Scientist: How does a nanobody grip a surface crowded with acidic side chains, which are costly to pull away from water? The target is an ABC transporter domain-containing protein.

Target sequence: MLEVKHLHKRFGNKAVLNGISFTAERGEITVLIGVNGIGKTTIMNMIMGLIPIQKGEVSIDGQVIKGDRSKKLAYICDQIVVNKGETIFEAIAFMRTFYPNWNDEKAKKLLHFFKFKGNEVIQQLSKGNVAKVNLLLGLSLDVDFVLMDEPFSGIDIFSREQIVQLFTSDLLEGIGVILTSHEIEDIEYIVDKAILLDEGKVIKEFYAEQVREEEGKSIVDVMREVYQS

Starting nanobody: QVQLQESGGGLVQAGGSLRLSCAASGIIAIIQSMAWYRQTPGKQRERIAIIYRLGSTEYVDSVKGRFTISRDDAKNTMYLQMNSLIPEDTAVYYCNLREVENNIKRAFWGRGTQVTVSS

Predicted starting complex, target first:
């Protein structure tokens, strides 16, 4: 279990996070929901150790994570940090060289799942296919948790549907997924836990299945109650 | 509709063993996972063991090495072998099944079975 406890962050005089606490479990999809600029990326960067934690903590299985996180966590952002003239195979070779926890068998399965040959030039791909390449590269790392910042934003409906199929497949078995979104309507069916953010705080944390079964409400219904009241 | 029925709960002395069973009926989709949860009064329900579709298993540290999850796919039945029981294992134990149908996740729960470990 990944735990975030009492996470605080200020940038100058602006308090962005004001005591964020939540949990994420292996084999579950956890979504951080809130408007753009509410601090979702700040939370992700603090979990990944890209921003220092001065107040609060992040732990996995009761152990506070410090130093090298690359064996436990992977971060998939919406930008590719590879040369634009490179092929998918060349990006894979780079990852294999620099990441000891790279899993070639999983990369081959993801190539097949996304129907990539591997010789495609990344610069020539659609936004939806770039998103699939980013998922391939990040999900081919043997890690406990994968963090994804707005993974469905601005991609076509067919690419979104294929990525949704990935999240319900055996390819992610046992992996914890933490993703951010400001809109959830088209993907709420795959979400296990929702975390609603406002004003640097968690205003609600709930299991989607529990609310659906006990209250007859979707995640979108809960969002309307919380944000529009 | 999937229905889950737990059995094998009861009273046991500390250091004893129990085997819980969860029979599933009405399965119409791909089972993603089956799991055991437990709940003590005033606490949140805790997932203690899970078995995934491909057969990998995970346990919380408090039961690791003492509890074993398994399944019989022919009978659609999941088991929890509980050894070296301690009074802190006293709880209601719930069976959970998750399935995926047309990219829609669904979860189903049993009614629970009481396990009581006396000192």
């Amino acid at each position: 279990m990944l735990e975030v406890k009492h996470l605080h962050k200020r940038f100058g005089n602006k308090a962005v996070l004001n005591g964020i606490s939540f949990t994420a479990e292996r084999g579950e999809i956890t979504v951080l929901i809130g408007v753009n600029g509410i601090g979702k990326t700040t939370i992700m960067n603090m979990i990944m150790g890209l921003i220092p934690i001065q107040k609060g903590e992040v732990s996995i299985d009761g152990q506070v994570i410090k130093g090298d996180r690359s064996k436990k966590l992977a971060y998939i952002c919406d930008q590719i940090v590879v040369n634009k003239g490179e092929t998918i195979f060349e990006a894979i070779a780079f990852m294999r060289t620099f990441y000891p926890n790279w899993n070639d068998e999983k990369a081959k399965k993801l190539l097949h799942f996304f129907k990539f040959k591997g010789n495609e030039v990344i610069q020539q791909l659609s936004k939806g296919n770039v998103a699939k390449v980013n998922l391939l590269l990040g999900l081919s790392l043997d890690v406990d948790f994968v963090l994804m910042d707005e993974p469905f934003s601005g991609i076509d409906i067919f690419s979104r549907e294929q990525i949704v199929q990935l999240f319900t497949s055996d390819l992610l078995e046992g992996i914890g997924v933490i993703l951010t979104s400001h809109e959830i309507e088209d993907i709420e069916y795959i979400v296990d836990k929702a975390i609603l953010l406002d004003e640097g705080k968690v205003i609600k944390e709930f299991y989607a299945e529990q609310v659906r079964e006990e209250e007859g409400k979707s995640i979108v219904d809960v969002m309307r109650e919380v944000y529009q009241s | 509709q999937v229905q889950l029925q737990e059995s094998g709960g009861g009273l046991v002395q500390a250091g004893g063993s129990l085997r819980l069973s969860c029979a599933a009926s009405g399965i119409i989709a791909i089972i993603q996972s089956m799991a055991w949860y437990r709940q003590t009064p005033g606490k949140q329900r805790e997932r203690i063991a899970i078995i995934y579709r491909l057969g990998s298993t995970e346990y919380v540290d408090s039961v690791k090495g003492r509890f074993t999850i398994s399944r019989d796919d022919a009978k659609n039945t999941m088991y929890l072998q509980m050894n070296s029981l301690i009074p802190e294992d006293t709880a209601v134990y719930y069976c959970n099944l998750r399935e995926v149908e047309n990219n829609i996740k669904r979860a189903f729960w049993g009614r629970g079975t009481q396990v009581t470990v006396s000192s």

Colleague: It has to replace that water with suitable partners. All structures and outcomes here are computed predictions, with nothing measured in an assay. Numbering runs sequentially along each chain, without an antibody scheme. Initially, the binder's CDR2 loop meets target Asp170 and Glu173, while CDR3 lies near target Asp192 and Glu209. Each round mutates the best nanobody so far, the parent sequence.

Scientist: What comes of Arg53→Glu, Leu54→Val and Glu58→Asp in CDR2, with Lys105→Arg in CDR3?

Colleague: The variant is predicted to bind far more weakly. In the parent, Arg53 and Lys105 form salt bridges with target Asp170 and Asp192 respectively, Leu54 rests against target Asp170 and Glu173, and Glu58 against target Arg26. The variant has no reliable placement. Repulsion between Glu53 and target Asp170 is plausible, but no mutation is tested alone.

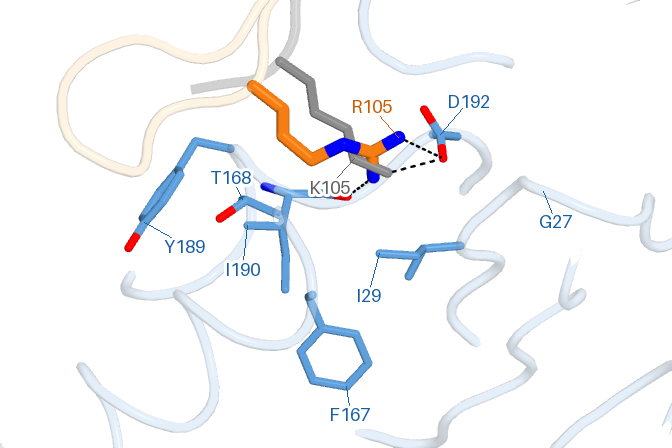
Lys105→Arg near target Tyr189, Ile190 and Asp192, with the old side chain gray, the new one orange and target residues blue. In every panel, a dashed line is a polar contact in that particular model; some don't hold up in repeat predictions, and the text doesn't count them.

Scientist: And Arg53→Leu with Ser56→Thr?

Colleague: Predicted binding is far worse. Leucine cannot keep the salt bridge to target Asp170, and threonine's extra methyl might disturb the hydrogen bond from Ser56 to target Glu173. The new arrangement is too uncertain to check that.

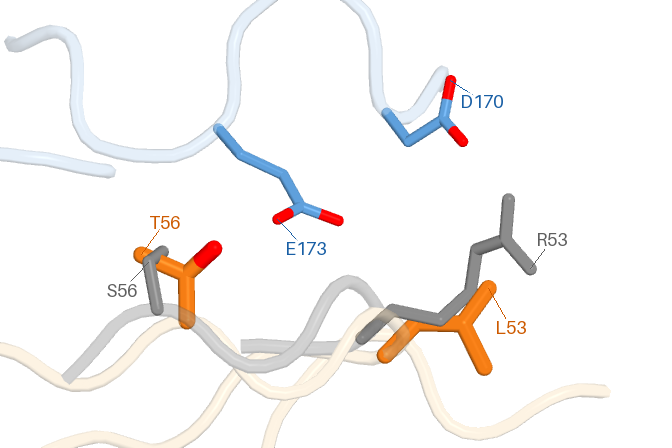
Arg53→Leu and Ser56→Thr beside target Asp170 and Glu173.

Scientist: What about Tyr52→Ile, Arg53→His and Val100→Phe?

Colleague: This too is predicted to bind far more weakly, with no dependable geometry. The parent's Tyr52 lies against target Gly27, Glu173 and Gly174, and its Val100 against target Thr168. Both change shape, and histidine is mostly neutral. Every round so far removes the positive charge at binder position 53, suggesting that it matters.

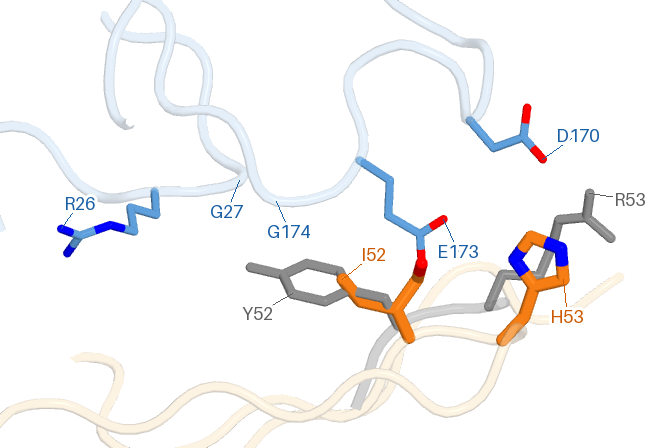
Tyr52→Ile and Arg53→His with target Gly27, Asp170, Glu173 and Gly174.

Scientist: How do Arg53→Lys, Arg98→Lys and Ala107→Val fare?

Colleague: That design is predicted to bind far more tightly and becomes the parent sequence. Lys53 keeps the salt bridge to target Asp170, nestles against it, and adds a backbone hydrogen bond to target Glu173. In CDR3, Lys98 still pairs with target Glu28 and Asp192 but loses Glu209, which Val107 touches as alanine did. Keeping the charge with a smaller head group may improve the fit, though the credit belongs to the set.

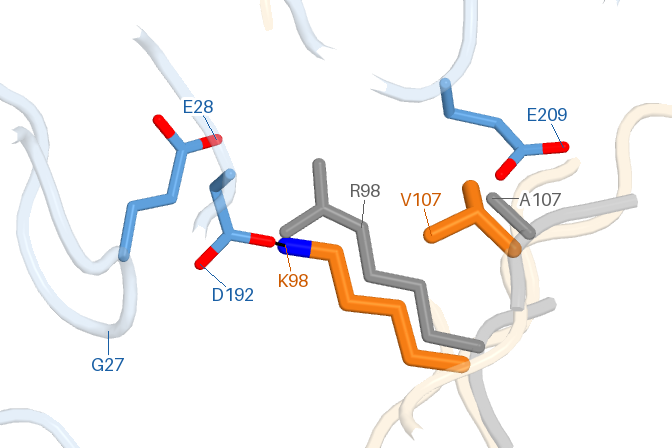
Arg98→Lys and Ala107→Val near target Glu28, Asp192 and Glu209.

Scientist: From there, what do Tyr52→Trp, Leu54→Arg and Glu58→Asp do?

Colleague: Predicted binding is about the same, so the parent stays. Tryptophan covers the same patch as tyrosine. Arg54 adds a salt bridge to target Glu173 and a hydrogen bond to the backbone of target Asp170, but approaches the like charge of target Lys109. The shorter Asp58 only grazes target Arg26. Gains and costs may cancel.

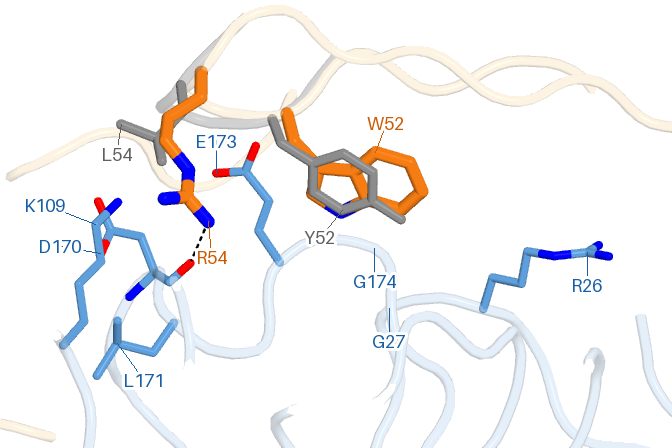
Leu54→Arg and Tyr52→Trp among target Gly27, Lys109, Asp170 and Glu173.

Scientist: Suppose Tyr52→Arg comes with Asn103→Tyr and Ile104→Val in CDR3?

Colleague: The nanobody is then predicted to bind far worse and cannot be placed with confidence. The parent's Asn103 touches target Gln165 and hydrogen-bonds to target Thr168, while Ile104 leans on target Tyr189. Bulky tyrosine might break that bond and valine might loosen the packing, but the change at 52 could also be responsible.

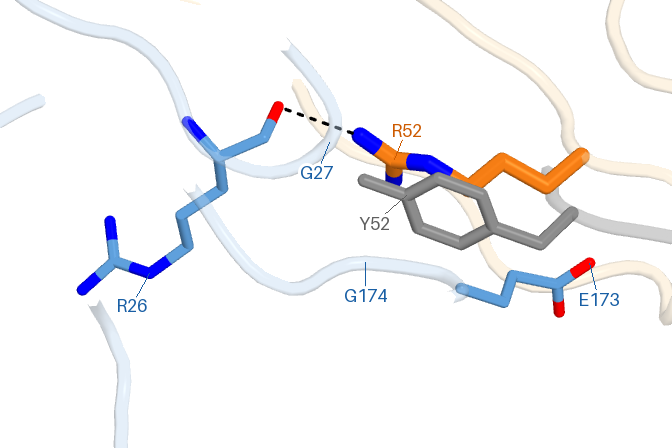
Tyr52→Arg near target Arg26, Gly27, Glu173 and Gly174.

Scientist: And Tyr52→Arg with Leu54→Phe, Ser56→Glu and Val100→Ala?

Colleague: Far weaker binding is predicted, again without a trustworthy arrangement. Ser56 sits at the edge of target Glu173, so glutamate there may be repelled. Alanine offers target Thr168 less surface, and both Tyr52 and Leu54 give way to differently shaped side chains.

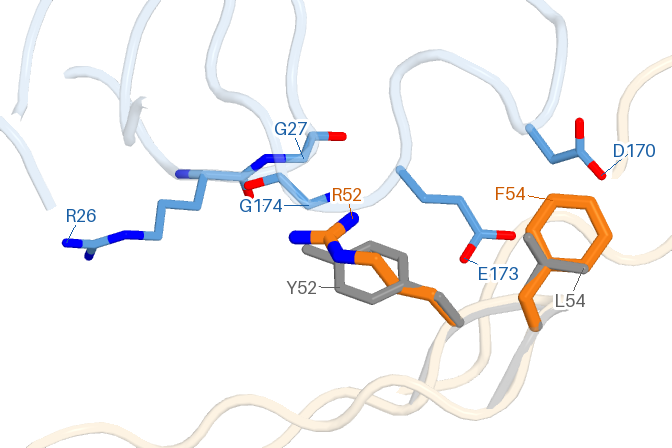
Tyr52→Arg and Leu54→Phe, laid onto the parent's pose, near target Gly27, Asp170 and Glu173.

Scientist: What happens with Tyr52→Asn and Glu58→Gly?

Colleague: This version is predicted to bind far more weakly. It removes the ring against target Gly27 and Gly174 and the side chain against target Arg26. CDR2 may lose too much support in this parent, although the new contacts are unresolved.

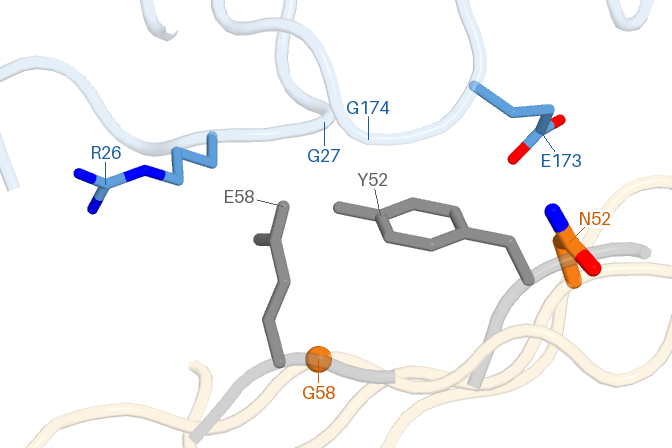
Tyr52→Asn and Glu58→Gly beside target Arg26, Gly27, Glu173 and Gly174.

Scientist: How about Ile30→Thr in CDR1, with Glu58→Asp?

Colleague: It is predicted to bind better, and both mutations carry forward. Neither residue at binder position 30 touches the target steadily, Asp58 has less contact with target Arg26, and binder Arg47 loses a salt bridge to target Glu25. The contacts do not explain the gain.

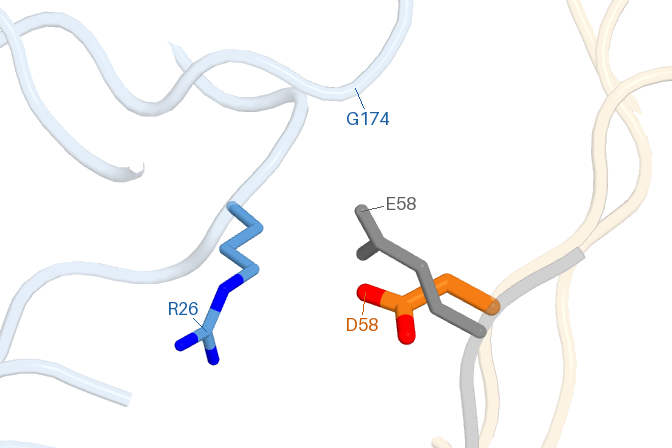
Glu58→Asp with target Arg26 and Gly174.

Scientist: What follows from Tyr52→Asp and Leu54→Val?

Colleague: The prediction is far worse binding, with no settled placement. Aspartate puts a negative charge where the ring meets target Glu173, which may repel it. Valine also has less reach than leucine toward target Asp170 and Glu173.

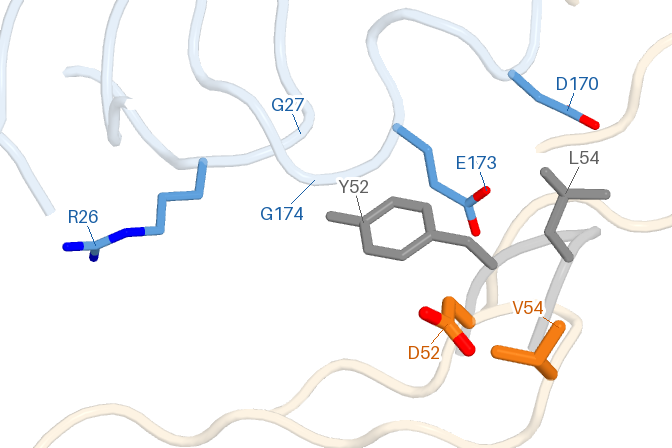
Tyr52→Asp and Leu54→Val near target Gly27, Asp170 and Glu173.

Scientist: And Leu54→Lys, Ser56→Glu, Ile104→Trp and Lys105→Tyr?

Colleague: That combination is predicted to bind far more weakly. The parent's Lys105 forms a salt bridge with target Asp192 and hydrogen bonds with the backbone of target Tyr189 and Ile190. Tyrosine gives up the charge, tryptophan may crowd target Tyr189, and Glu56 again brings acid near acid. Without a credible new structure, these remain inferences.

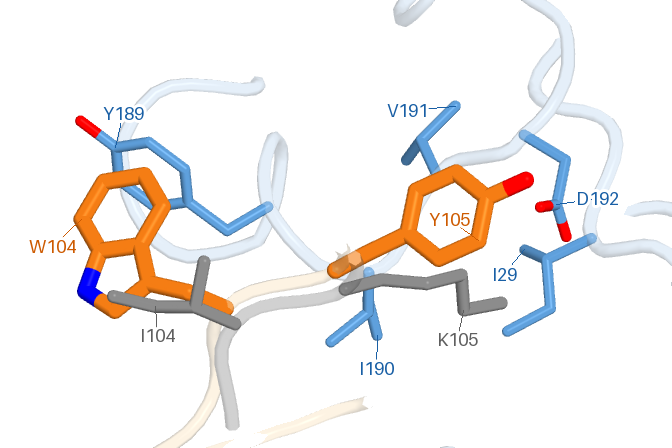
Lys105→Tyr and Ile104→Trp, laid onto the parent's pose, beside target Tyr189, Ile190 and Asp192.

Scientist: What of Tyr52→Arg, Lys53→Arg, Asp58→Leu and Lys105→Trp?

Colleague: The variant is predicted to bind worse, in a different pose. Arg52 pairs with target Glu28, and Arg53 leaves target Asp170 for the backbone of target Phe167 and Ile190. Leu58 finds no steady partner, while Trp105 lies against target Glu209 and Arg212. These contacts apparently fail to repay the lost lysine salt bridges.

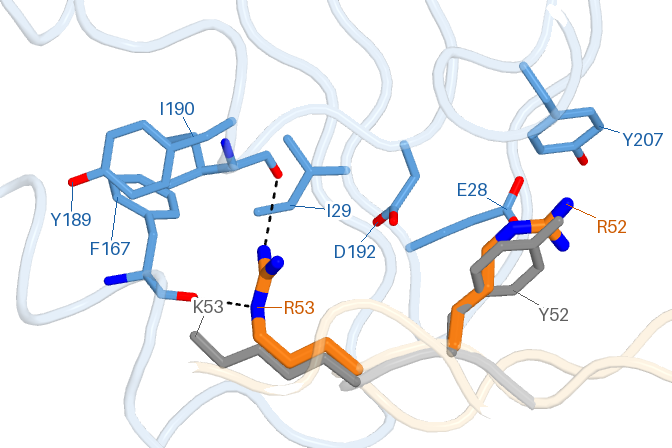
Tyr52→Arg and Lys53→Arg near target Glu28, Phe167 and Ile190, with the old binder laid onto the new pose.

Scientist: How does it go with Gln32→Lys, Tyr52→Asn, Asp58→Gly and Asn96→Ser?

Colleague: This design is predicted to bind more tightly and becomes the parent sequence. In CDR1, Gln32 only brushes target Phe167 and Thr168, whereas Lys32 forms a salt bridge with target Glu173. Asn52, Gly58 and Ser96 make faint contacts. The pose shifts, bringing framework Tyr37 against target Glu209 and Gln210, while binder Arg47 and Lys53 each lose a hydrogen bond. Asn52 and Gly58 fare badly as a pair in an earlier parent, so their effect seems to depend on context, perhaps the new salt bridge.

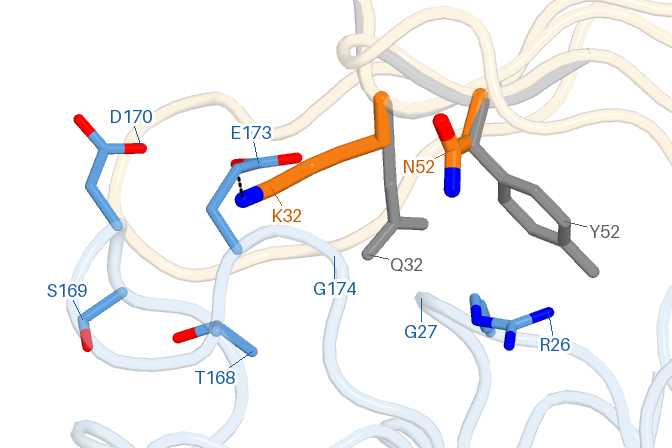
Tyr52→Asn and Gln32→Lys near target Gly27, Thr168 and Glu173, with the old binder laid onto the new pose.

Scientist: And Asn52→Tyr, Ser96→Gly and Asn103→Val?

Colleague: Binding is predicted to be far weaker. Valine still touches target Gln165 but lacks the amide that hydrogen-bonds to target Thr168, and Gly96 has no steady contact. Tyr52 regains its old patch, yet the pose shifts, breaking the bonds from Lys32 to target Glu173 and from Tyr37 to target Glu209. The ring may favor a seating that competes with those bonds.

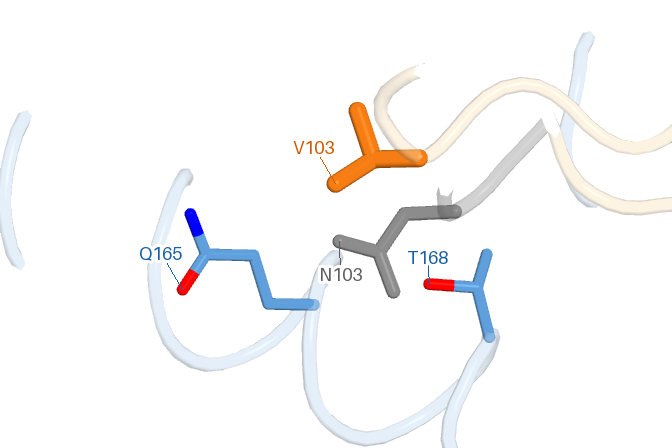
Asn103→Val beside target Gln165 and Thr168.

Scientist: Which design is best overall?

Colleague: The one that introduces Lys32, predicted to bind far more tightly than the start. It carries Ile30→Thr, Gln32→Lys, Tyr52→Asn, Arg53→Lys, Glu58→Gly, Asn96→Ser, Arg98→Lys and Ala107→Val.

Final sequence: QVQLQESGGGLVQAGGSLRLSCAASGIIATIKSMAWYRQTPGKQRERIAIINKLGSTGYVDSVKGRFTISRDDAKNTMYLQMNSLIPEDTAVYYCSLKEVENNIKRVFWGRGTQVTVSS

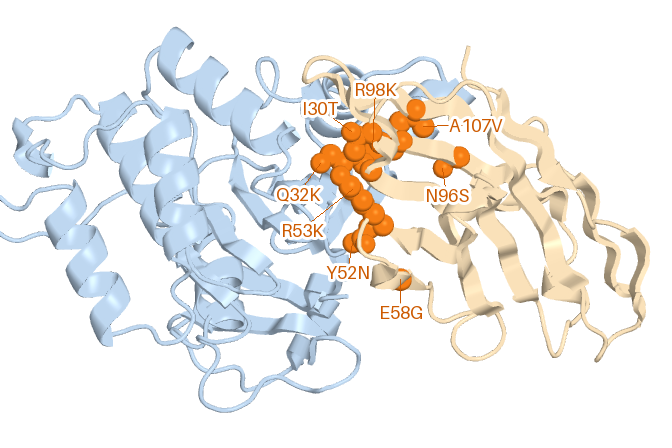
The whole final complex, with the target pale blue, the binder pale orange and side chains that differ from the start as orange spheres.

Scientist: So what does this target want from a binder?

Colleague: The predictions favor lysines placed against its acids: Lys32 at target Glu173, Lys53 at target Asp170, Lys98 at target Asp192 and Glu209, and Lys105 at target Asp192. Around them, they favor modest hydrophobic side chains at binder positions 54 and 107, and a hydrogen-bonding one at 103 for target Thr168. The framework contributes too, with Tyr37 and Trp109 against target Glu209 and Arg47 paired with target Glu28. Binder position 52 depends on the pose, taking an aromatic ring in the earlier one and asparagine in the shifted one.

They disfavor losing the positive charge at 53 or 105, adding acids at 52, 53 or 56, and replacing Asn103, though each warning rests on mutations made in combination.